# Mutations at the interface of a nanobody with a Pseudomonadaceae carrier domain

Target, a carrier domain-containing protein from Pseudomonadaceae: MFNQVKALTESAVRQQDLLLGTPIDLSRGEDSRLYGVDGSIDSLTLVSIIVDVEEKLRSQLGVEVRLADTTDLPETATPFATLGTLIAYIMDRLSAAQASVQAV

Starting nanobody: QVQLQESGGGLVQAGGSLRLSCAASGYLIGIFIMAWYRQAPGKEREFVAAISSSGSTYYADSVKGRFTISRDNAKNTVYLQMNSLKPEDTAVYYCAAFRLSRYSIDLYWGQGTQVTVSS

Folding the sequences together gives this model.
Amino acid sequence: MFNQVKALTESAVRQQDLLLGTPIDLSRGEDSRLYGVDGSIDSLTLVSIIVDVEEKLRSQLGVEVRLADTTDLPETATPFATLGTLIAYIMDRLSAAQASVQAV
Amino acid sequence: QVQLQESGGGLVQAGGSLRLSCAASGYLIGIFIMAWYRQAPGKEREFVAAISSSGSTYYADSVKGRFTISRDNAKNTVYLQMNSLKPEDTAVYYCAAFRLSRYSIDLYWGQGTQVTVSS
């Protein structure tokens, strides 16, 4: 599960390289910065990544999750700050969605 | 609540043109990035074009030079002018509105409008 989510998240980030014409720096692995004060991407790029991940989760894993709705997170949460925090956020949302399906 | 209503889809022959409209309600001038995405049968939803609150435009390589996104803030409406249409442009086109706040992403989708390009 984690390796699948990591791979599809990296794929979504790499697809934005083609759109932007400038590679997003993933050389620090999960510590690579994405969105924020010191991040390498802007808000359009972030949303494009989120939309692509939601689509990949649906198409590849058959799970529908809403990653753009962060209203239930604490004010201090930074789910989009680094590749690692993004993957962890996706894992959390995916686990909650799968738990709901299994409980039915 | 932001609500988005797409219109202007339909059937067109290859080489033809269509203009899609996305009327927004609850929309304030300059606070949302507006975008178009599309989804063909059996494929993933993909980015087409976006326009920032300041008017900067962005295009997927597959549509650059053929499609033009624009906004009319007085009418709370975003347009996608699609020229030189190809069969591979056949898809449901979705309007999206988003902004980043300090604590969240506000992202809204329209219901989609079908575009079919015949050869």

The site comprised a hydrophobic helical surface (target Leu44, Leu46, Val47 and Val51), flanked by acidic Asp42 and Glu55 and by loops bearing Tyr35, Ala68, Thr70 and Phe80. The binder's CDR2 met target Leu44, its framework lay against target Val51 and Glu55, and its CDR3 spanned the helix and loops. All structures and binding effects described here were computed, and none was measured experimentally.

## L107K

Binder Leu107, in CDR3, rested against target Ala68. Given L107K, the variant was expected to fall short of the starting design in binding the target. It could not be placed reliably, so a penalty for bringing charge to a nonpolar contact remained conjecture.

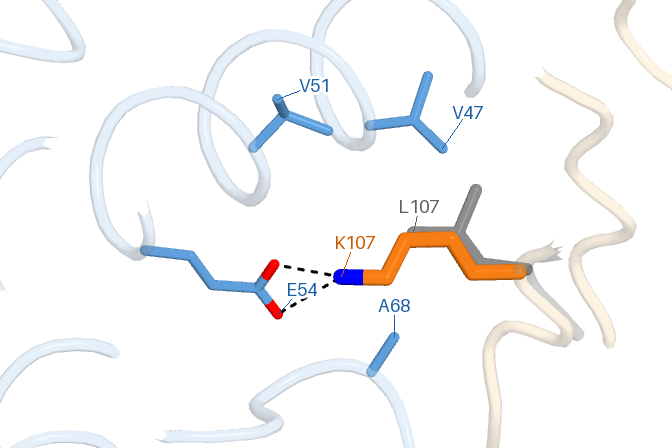
L107K is shown near target Val47, Val51, Glu54 and Ala68, with the old side chain gray, the new one orange and target residues blue. Dashes in these pictures mark polar contacts in a single prediction; some don't hold up in repeat predictions, and the text doesn't count them.

## L100I

Binder Leu100, in CDR3, contacted target Tyr35, Ser43 and Leu46. The modelled interface after L100I was plausibly about as stable as before. Isoleucine kept those partners and added target Val47, suggesting room for either aliphatic shape. Leucine was retained.

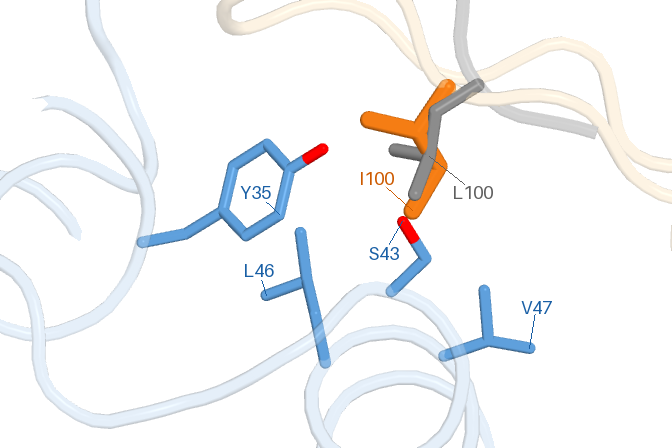
L100I is shown with target Tyr35, Ser43, Leu46 and Val47.

## F98R

Binder Phe98, in CDR3, lay against target Leu44 and Val47. Judged against the running best, F98R conferred diminished predicted binding. No dependable binding geometry emerged, but arginine was probably a poor substitute for an aromatic ring on these aliphatic residues.

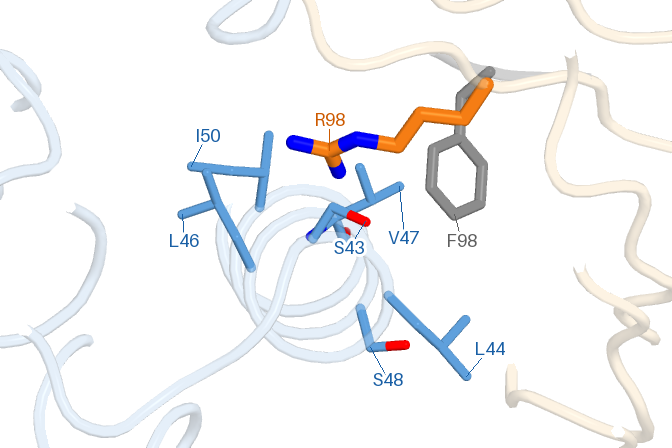
F98R is overlaid on the earlier design's pose, near target Leu44, Leu46, Val47 and Ile50.

## Y58R/D106Q

Binder Tyr58, in CDR2, touched target Leu44, while Asp106, in CDR3, had no consistent partner. Y58R/D106Q made for a far better predicted binder and became the running best.

Arg58 preserved the contact with target Leu44 and added a salt bridge to Asp42 and a hydrogen bond to Thr45. Gln106 reached target Thr71. Elsewhere, binder Ser52 met target Leu44 as binder Ala50 and Phe98 left it, and binder Ile33 and Arg45 engaged target Val47 and Glu55, respectively. Arginine likely suited this edge because its stem could cover the leucine while its charged tip bound polar neighbors, although this design did not separate the two mutations.

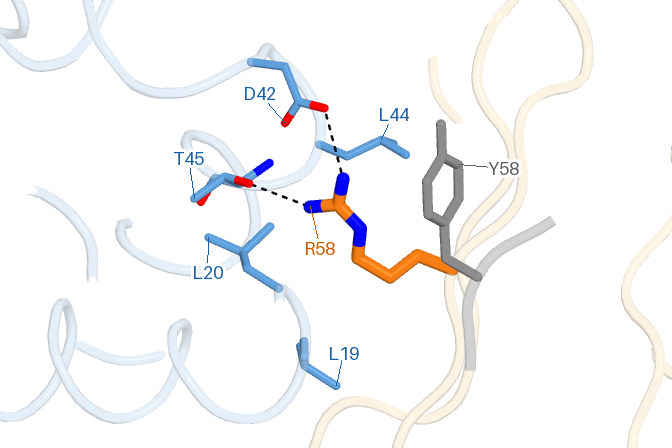
Y58R is shown with target Leu19, Leu20, Asp42, Leu44 and Thr45.

## I33T/I105V

Binder Ile33, in CDR1, covered target Ser43, Leu44 and Val47. Ile105, in CDR3, touched target Ala68 and Phe80 and paired its backbone with that of Thr70. Predicted affinity after I33T/I105V stood below that of the running best.

Thr33 made no persistent contact, whereas Val105 kept both nonpolar partners and a hydrogen bond to target Thr70, though not the backbone pairing. New framework contacts with target Leu44, Ser48 and Lys56 apparently did not compensate. Reduced coverage of the helix was a plausible cause, but either mutation could have contributed.

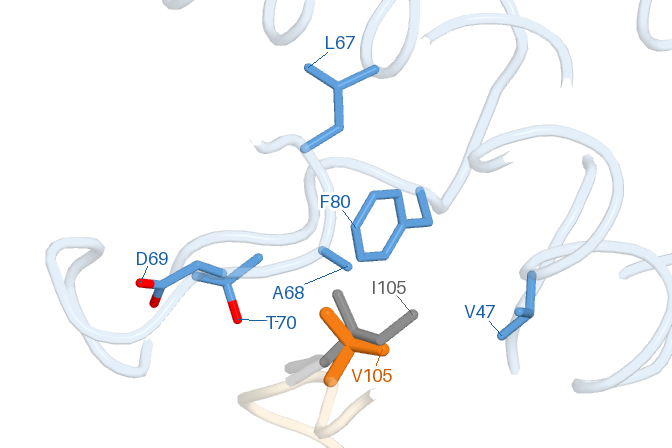
I105V is shown with target Ala68, Asp69, Thr70 and Phe80.

## L100A/I105Y

Binder Leu100 sat among target Tyr35, Ser43 and Leu46, and binder Ile105 adjoined target Ala68, Thr70 and Phe80. Given L100A/I105Y, the variant was expected to fall far short of the running best. Its placement was too uncertain to assign contacts. Alanine may have left a cavity, tyrosine may have crowded the loops, or both.

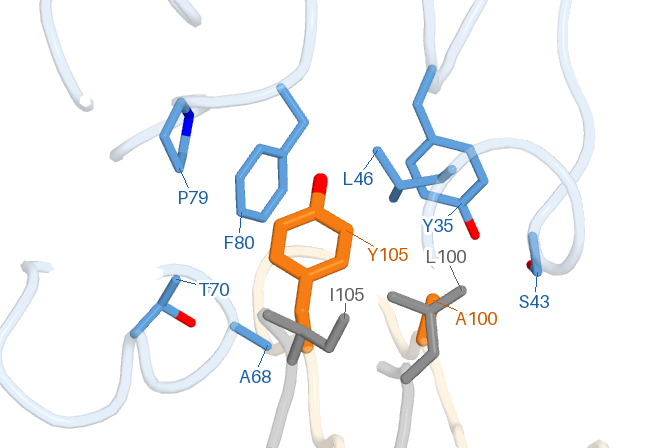
L100A/I105Y is shown with target Tyr35, Leu46, Ala68, Thr70 and Phe80.

## F98M/L100Y

Binder Phe98 now spanned target Val47 and Val51, while binder Leu100 met target Tyr35, Ser43 and Leu46. The modelled interface after F98M/L100Y was plausibly much less stable.

Met98 held only target Val47, and Tyr100 exchanged target Ser43 for Phe80. The backbone pairing of binder Ile105 with target Thr70 disappeared, as did the contact of binder Tyr103 with target Thr78. Together, the altered side chains may have displaced CDR3.

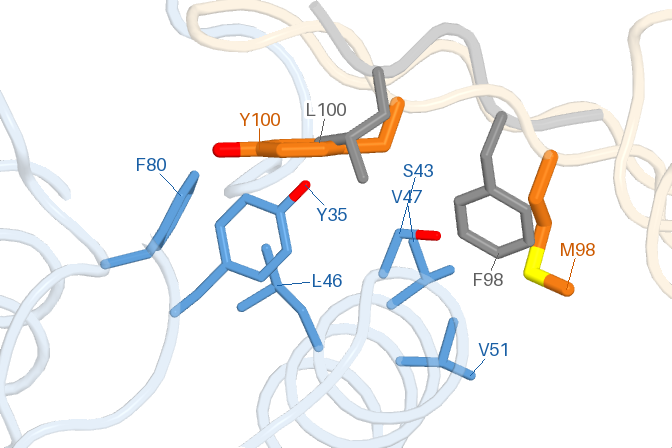
F98M/L100Y is shown with target Tyr35, Leu46, Val47, Val51 and Phe80.

## R58M

Binder Arg58 engaged target Asp42, Leu44 and Thr45. Judged against the running best, R58M conferred weaker predicted binding. Methionine still touched target Leu44 but formed neither the salt bridge nor the hydrogen bond, and binder Phe47 lost target Leu19. This single mutation suggested that arginine's charged tip contributed beyond the packing of its stem.

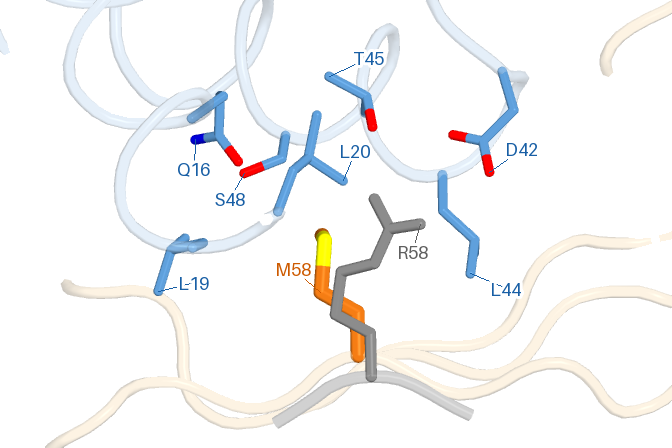
R58M is shown with target Leu19, Asp42, Leu44 and Thr45.

## L107G

Binder Leu107 both leaned on target Ala68 and shared a backbone hydrogen bond with it. L107G made for a better predicted binder and was carried forward.

Gly107 kept that bond and added one from its backbone to target Arg66. Binder Phe98 gained target Ala68, although binder Ile33 lost target Val47. Removing the side chain probably let CDR3 settle against the loop, implying that this position worked mainly through its backbone.

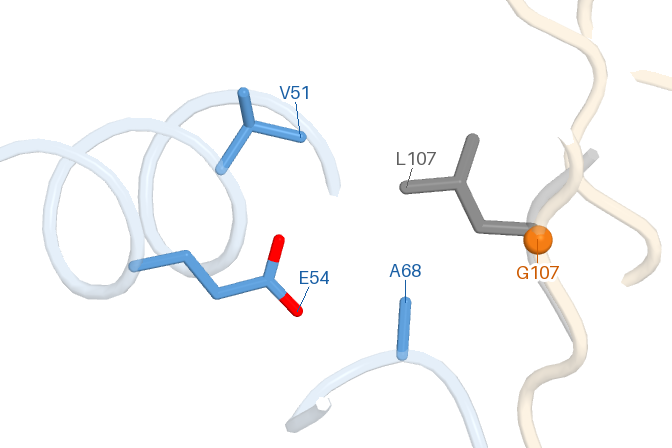
L107G is shown with target Val51, Glu54 and Ala68.

## S52Y

Binder Ser52, in CDR2, abutted target Leu44. Predicted affinity after S52Y stood far below that of the running best. Tyr52 contacted target Leu44 and Asp42 and hydrogen-bonded to the latter, so the contacts did not explain the loss. The bulky ring may have intruded where binder Arg58 engaged the same residues.

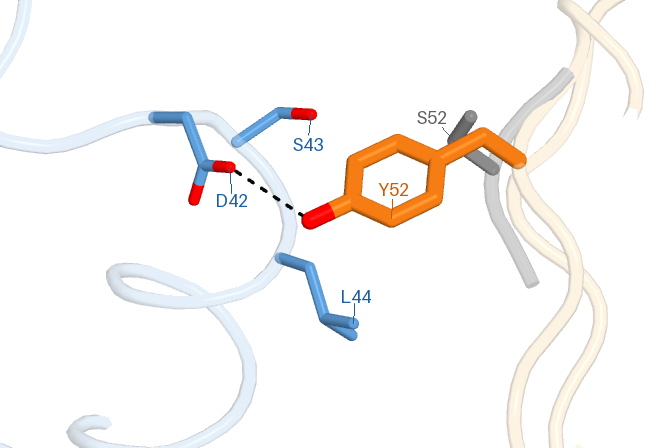
S52Y is shown with target Asp42, Ser43 and Leu44.

## R102P

Binder Arg102, in CDR3, only grazed target Tyr35 and Val37. Given R102P, the variant was expected to surpass the running best in binding, and it took that place.

Pro102 nestled against target Tyr35 and Gly36, while binder Leu100 gained target Phe80 and binder Ile105 gained target Ile50. Proline may have supplied a compact surface and restrained CDR3 in a shape that seated its hydrophobic residues more fully.

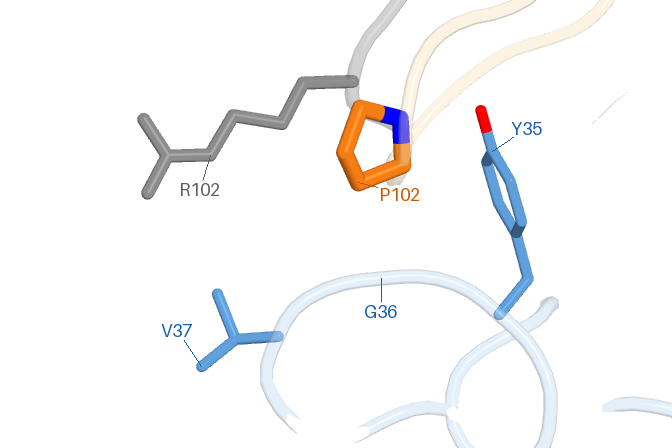
R102P is shown with target Tyr35, Gly36 and Val37.

## L100V/Y103P

Binder Leu100 contacted target Tyr35, Ser43, Leu46 and Phe80, and Tyr103, in CDR3, touched target Thr78. The modelled interface after L100V/Y103P was plausibly less stable.

Val100 no longer reached target Leu46 or Phe80, Pro103 shifted to target Ala77, and binder Ile105 lost target Ile50. The shorter side chain or proline's backbone constraint could have been responsible.

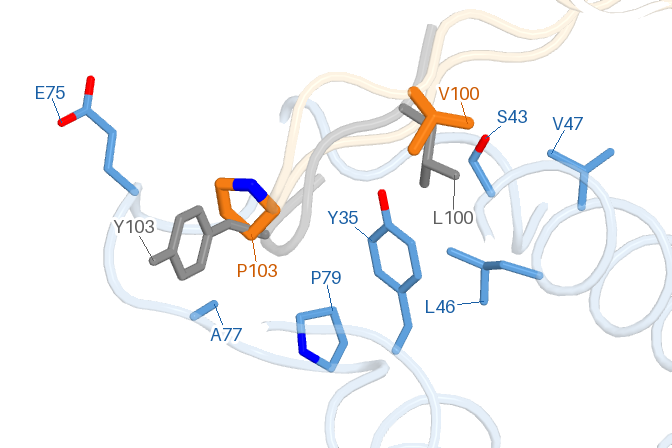
L100V/Y103P is shown with target Tyr35, Ser43, Leu46 and Ala77.

## I105N/G107W

Binder Ile105 lay among target Ile50, Ala68 and Phe80 and bonded to Thr70, while binder Gly107 paired with the backbone of target Ala68. Judged against the running best, I105N/G107W conferred greatly diminished predicted binding.

Asn105 hydrogen-bonded to target Ala68 and Thr70 but gave up the nonpolar contacts. Trp107 covered target Val47, Ile50, Val51 and Ala68 without the backbone pairing, and binder Phe98 lost target Ala68. The added aromatic surface apparently could not replace what the pair disrupted.

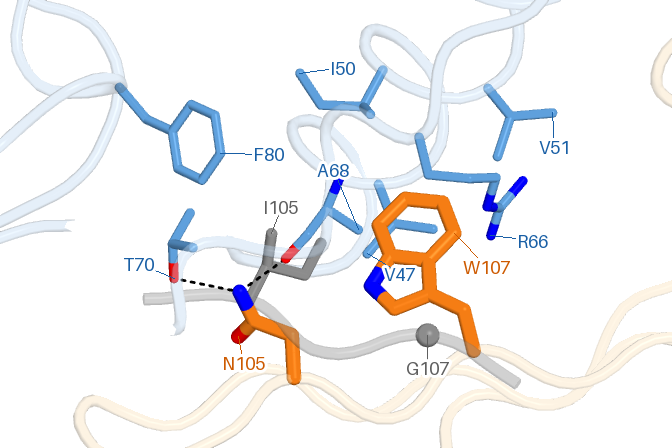
I105N/G107W is shown with target Val47, Ile50, Val51, Ala68, Thr70 and Phe80.

## I33R

Binder Ile33 rested on target Ser43 and Leu44. I33R made for a far worse predicted binder. Arg33 kept both partners but found no salt bridge, while binder Leu100 lost target Phe80 and binder Ile105 lost target Ile50. A long side chain with an unpaired charge may have unsettled the neighboring CDR3.

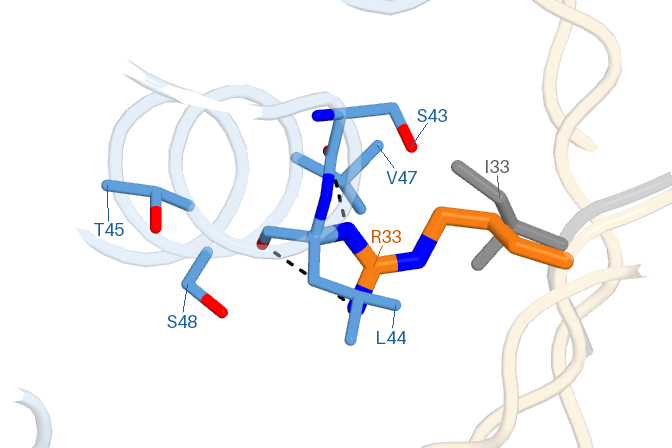
I33R is shown with target Ser43, Leu44 and Val47.

## L100V/Y103V

Binder Leu100 bridged target Tyr35, Ser43, Leu46 and Phe80, and binder Tyr103 met target Thr78. Predicted affinity after L100V/Y103V stood roughly level with that of the running best, which was retained.

Val100 again kept only target Tyr35 and Ser43, Val103 merely brushed the loop around target Thr78, and binder Ile105 gained a backbone hydrogen bond with target Asp69. Because L100V/Y103P differed only at position 103, proline there was the likelier cause of that earlier decline.

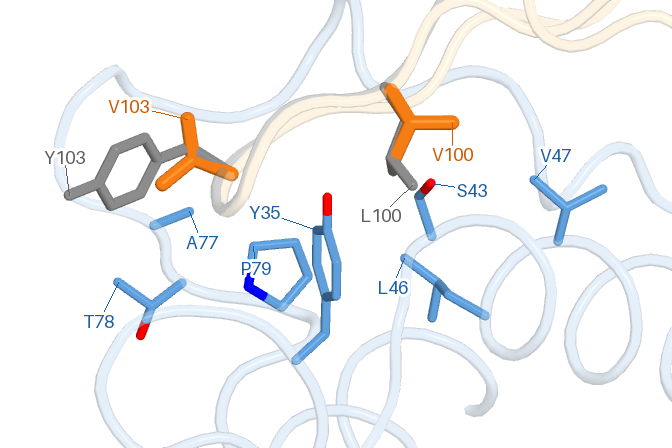
L100V/Y103V is shown with target Tyr35, Ser43, Leu46, Ala77 and Thr78.

## S52D/R58T

Binder Ser52 and Arg58 both touched target Leu44, and the arginine also bonded to target Asp42 and Thr45. Given S52D/R58T, the variant was expected to bind far more weakly than the running best.

Binder Asp52 had no stable partner, and Thr58 kept only target Leu44. The CDR3 contacts of Leu100 with target Phe80 and Ile105 with target Ile50 also lapsed. Removing a positive charge while adding a negative one near target Asp42 was probably unfavorable.

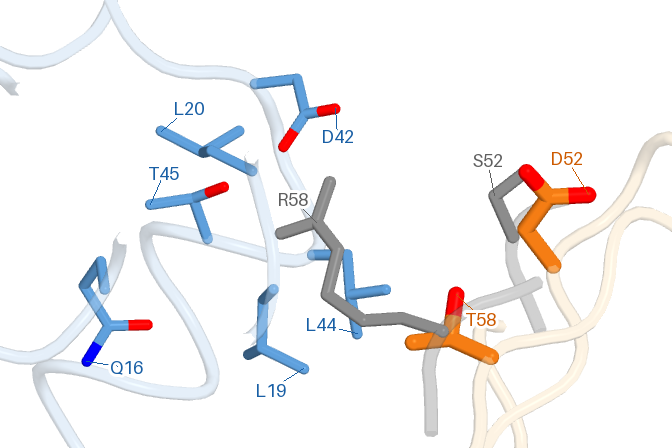
S52D/R58T is shown with target Leu19, Asp42, Leu44 and Thr45.

## The final design and the target's preferences

The best design overall carried Y58R/R102P/D106Q/L107G. Its interface was modelled with confidence, and it was predicted to bind far better than the starting nanobody.

Final nanobody: QVQLQESGGGLVQAGGSLRLSCAASGYLIGIFIMAWYRQAPGKEREFVAAISSSGSTRYADSVKGRFTISRDNAKNTVYLQMNSLKPEDTAVYYCAAFRLSPYSIQGYWGQGTQVTVSS

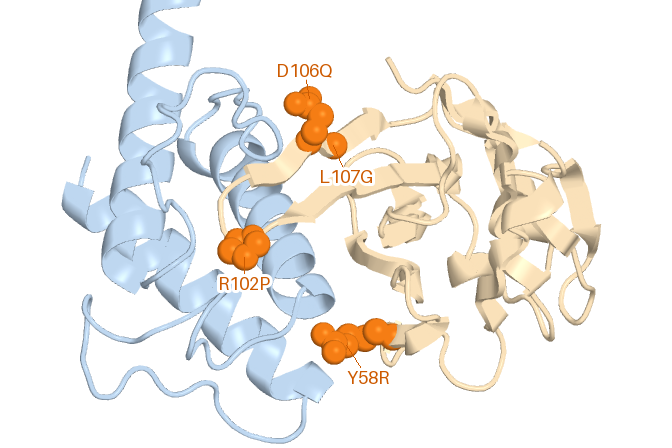
The final complex is shown with the target pale blue, the binder pale orange and the mutated side chains as orange spheres.

The predictions favored a hydrophobic center on the binder: Ile33 and Phe98 over the target helix, a medium aliphatic residue at 100 beside target Tyr35, and Ile105 against target Ile50, Ala68 and Phe80. Around it, they favored Arg58 facing target Asp42 and Thr45, a small serine at 52, proline at 102, and glycine at 107, with CDR3 backbone bonds to target Ala68 and Thr70. Gln106 was never tested alone, and the framework contacts with target Leu19, Val51 and Glu55 were not probed by mutation.

The predictions disfavored positive charge at binder positions 33, 98 and 107, a bulky ring at 52, and loss of the charged tip at 58. With less certainty, since the evidence came from paired mutations, they also argued against aspartate at 52, alanine or tyrosine at 100, proline at 103, polar or aromatic residues at 105, and tryptophan at 107.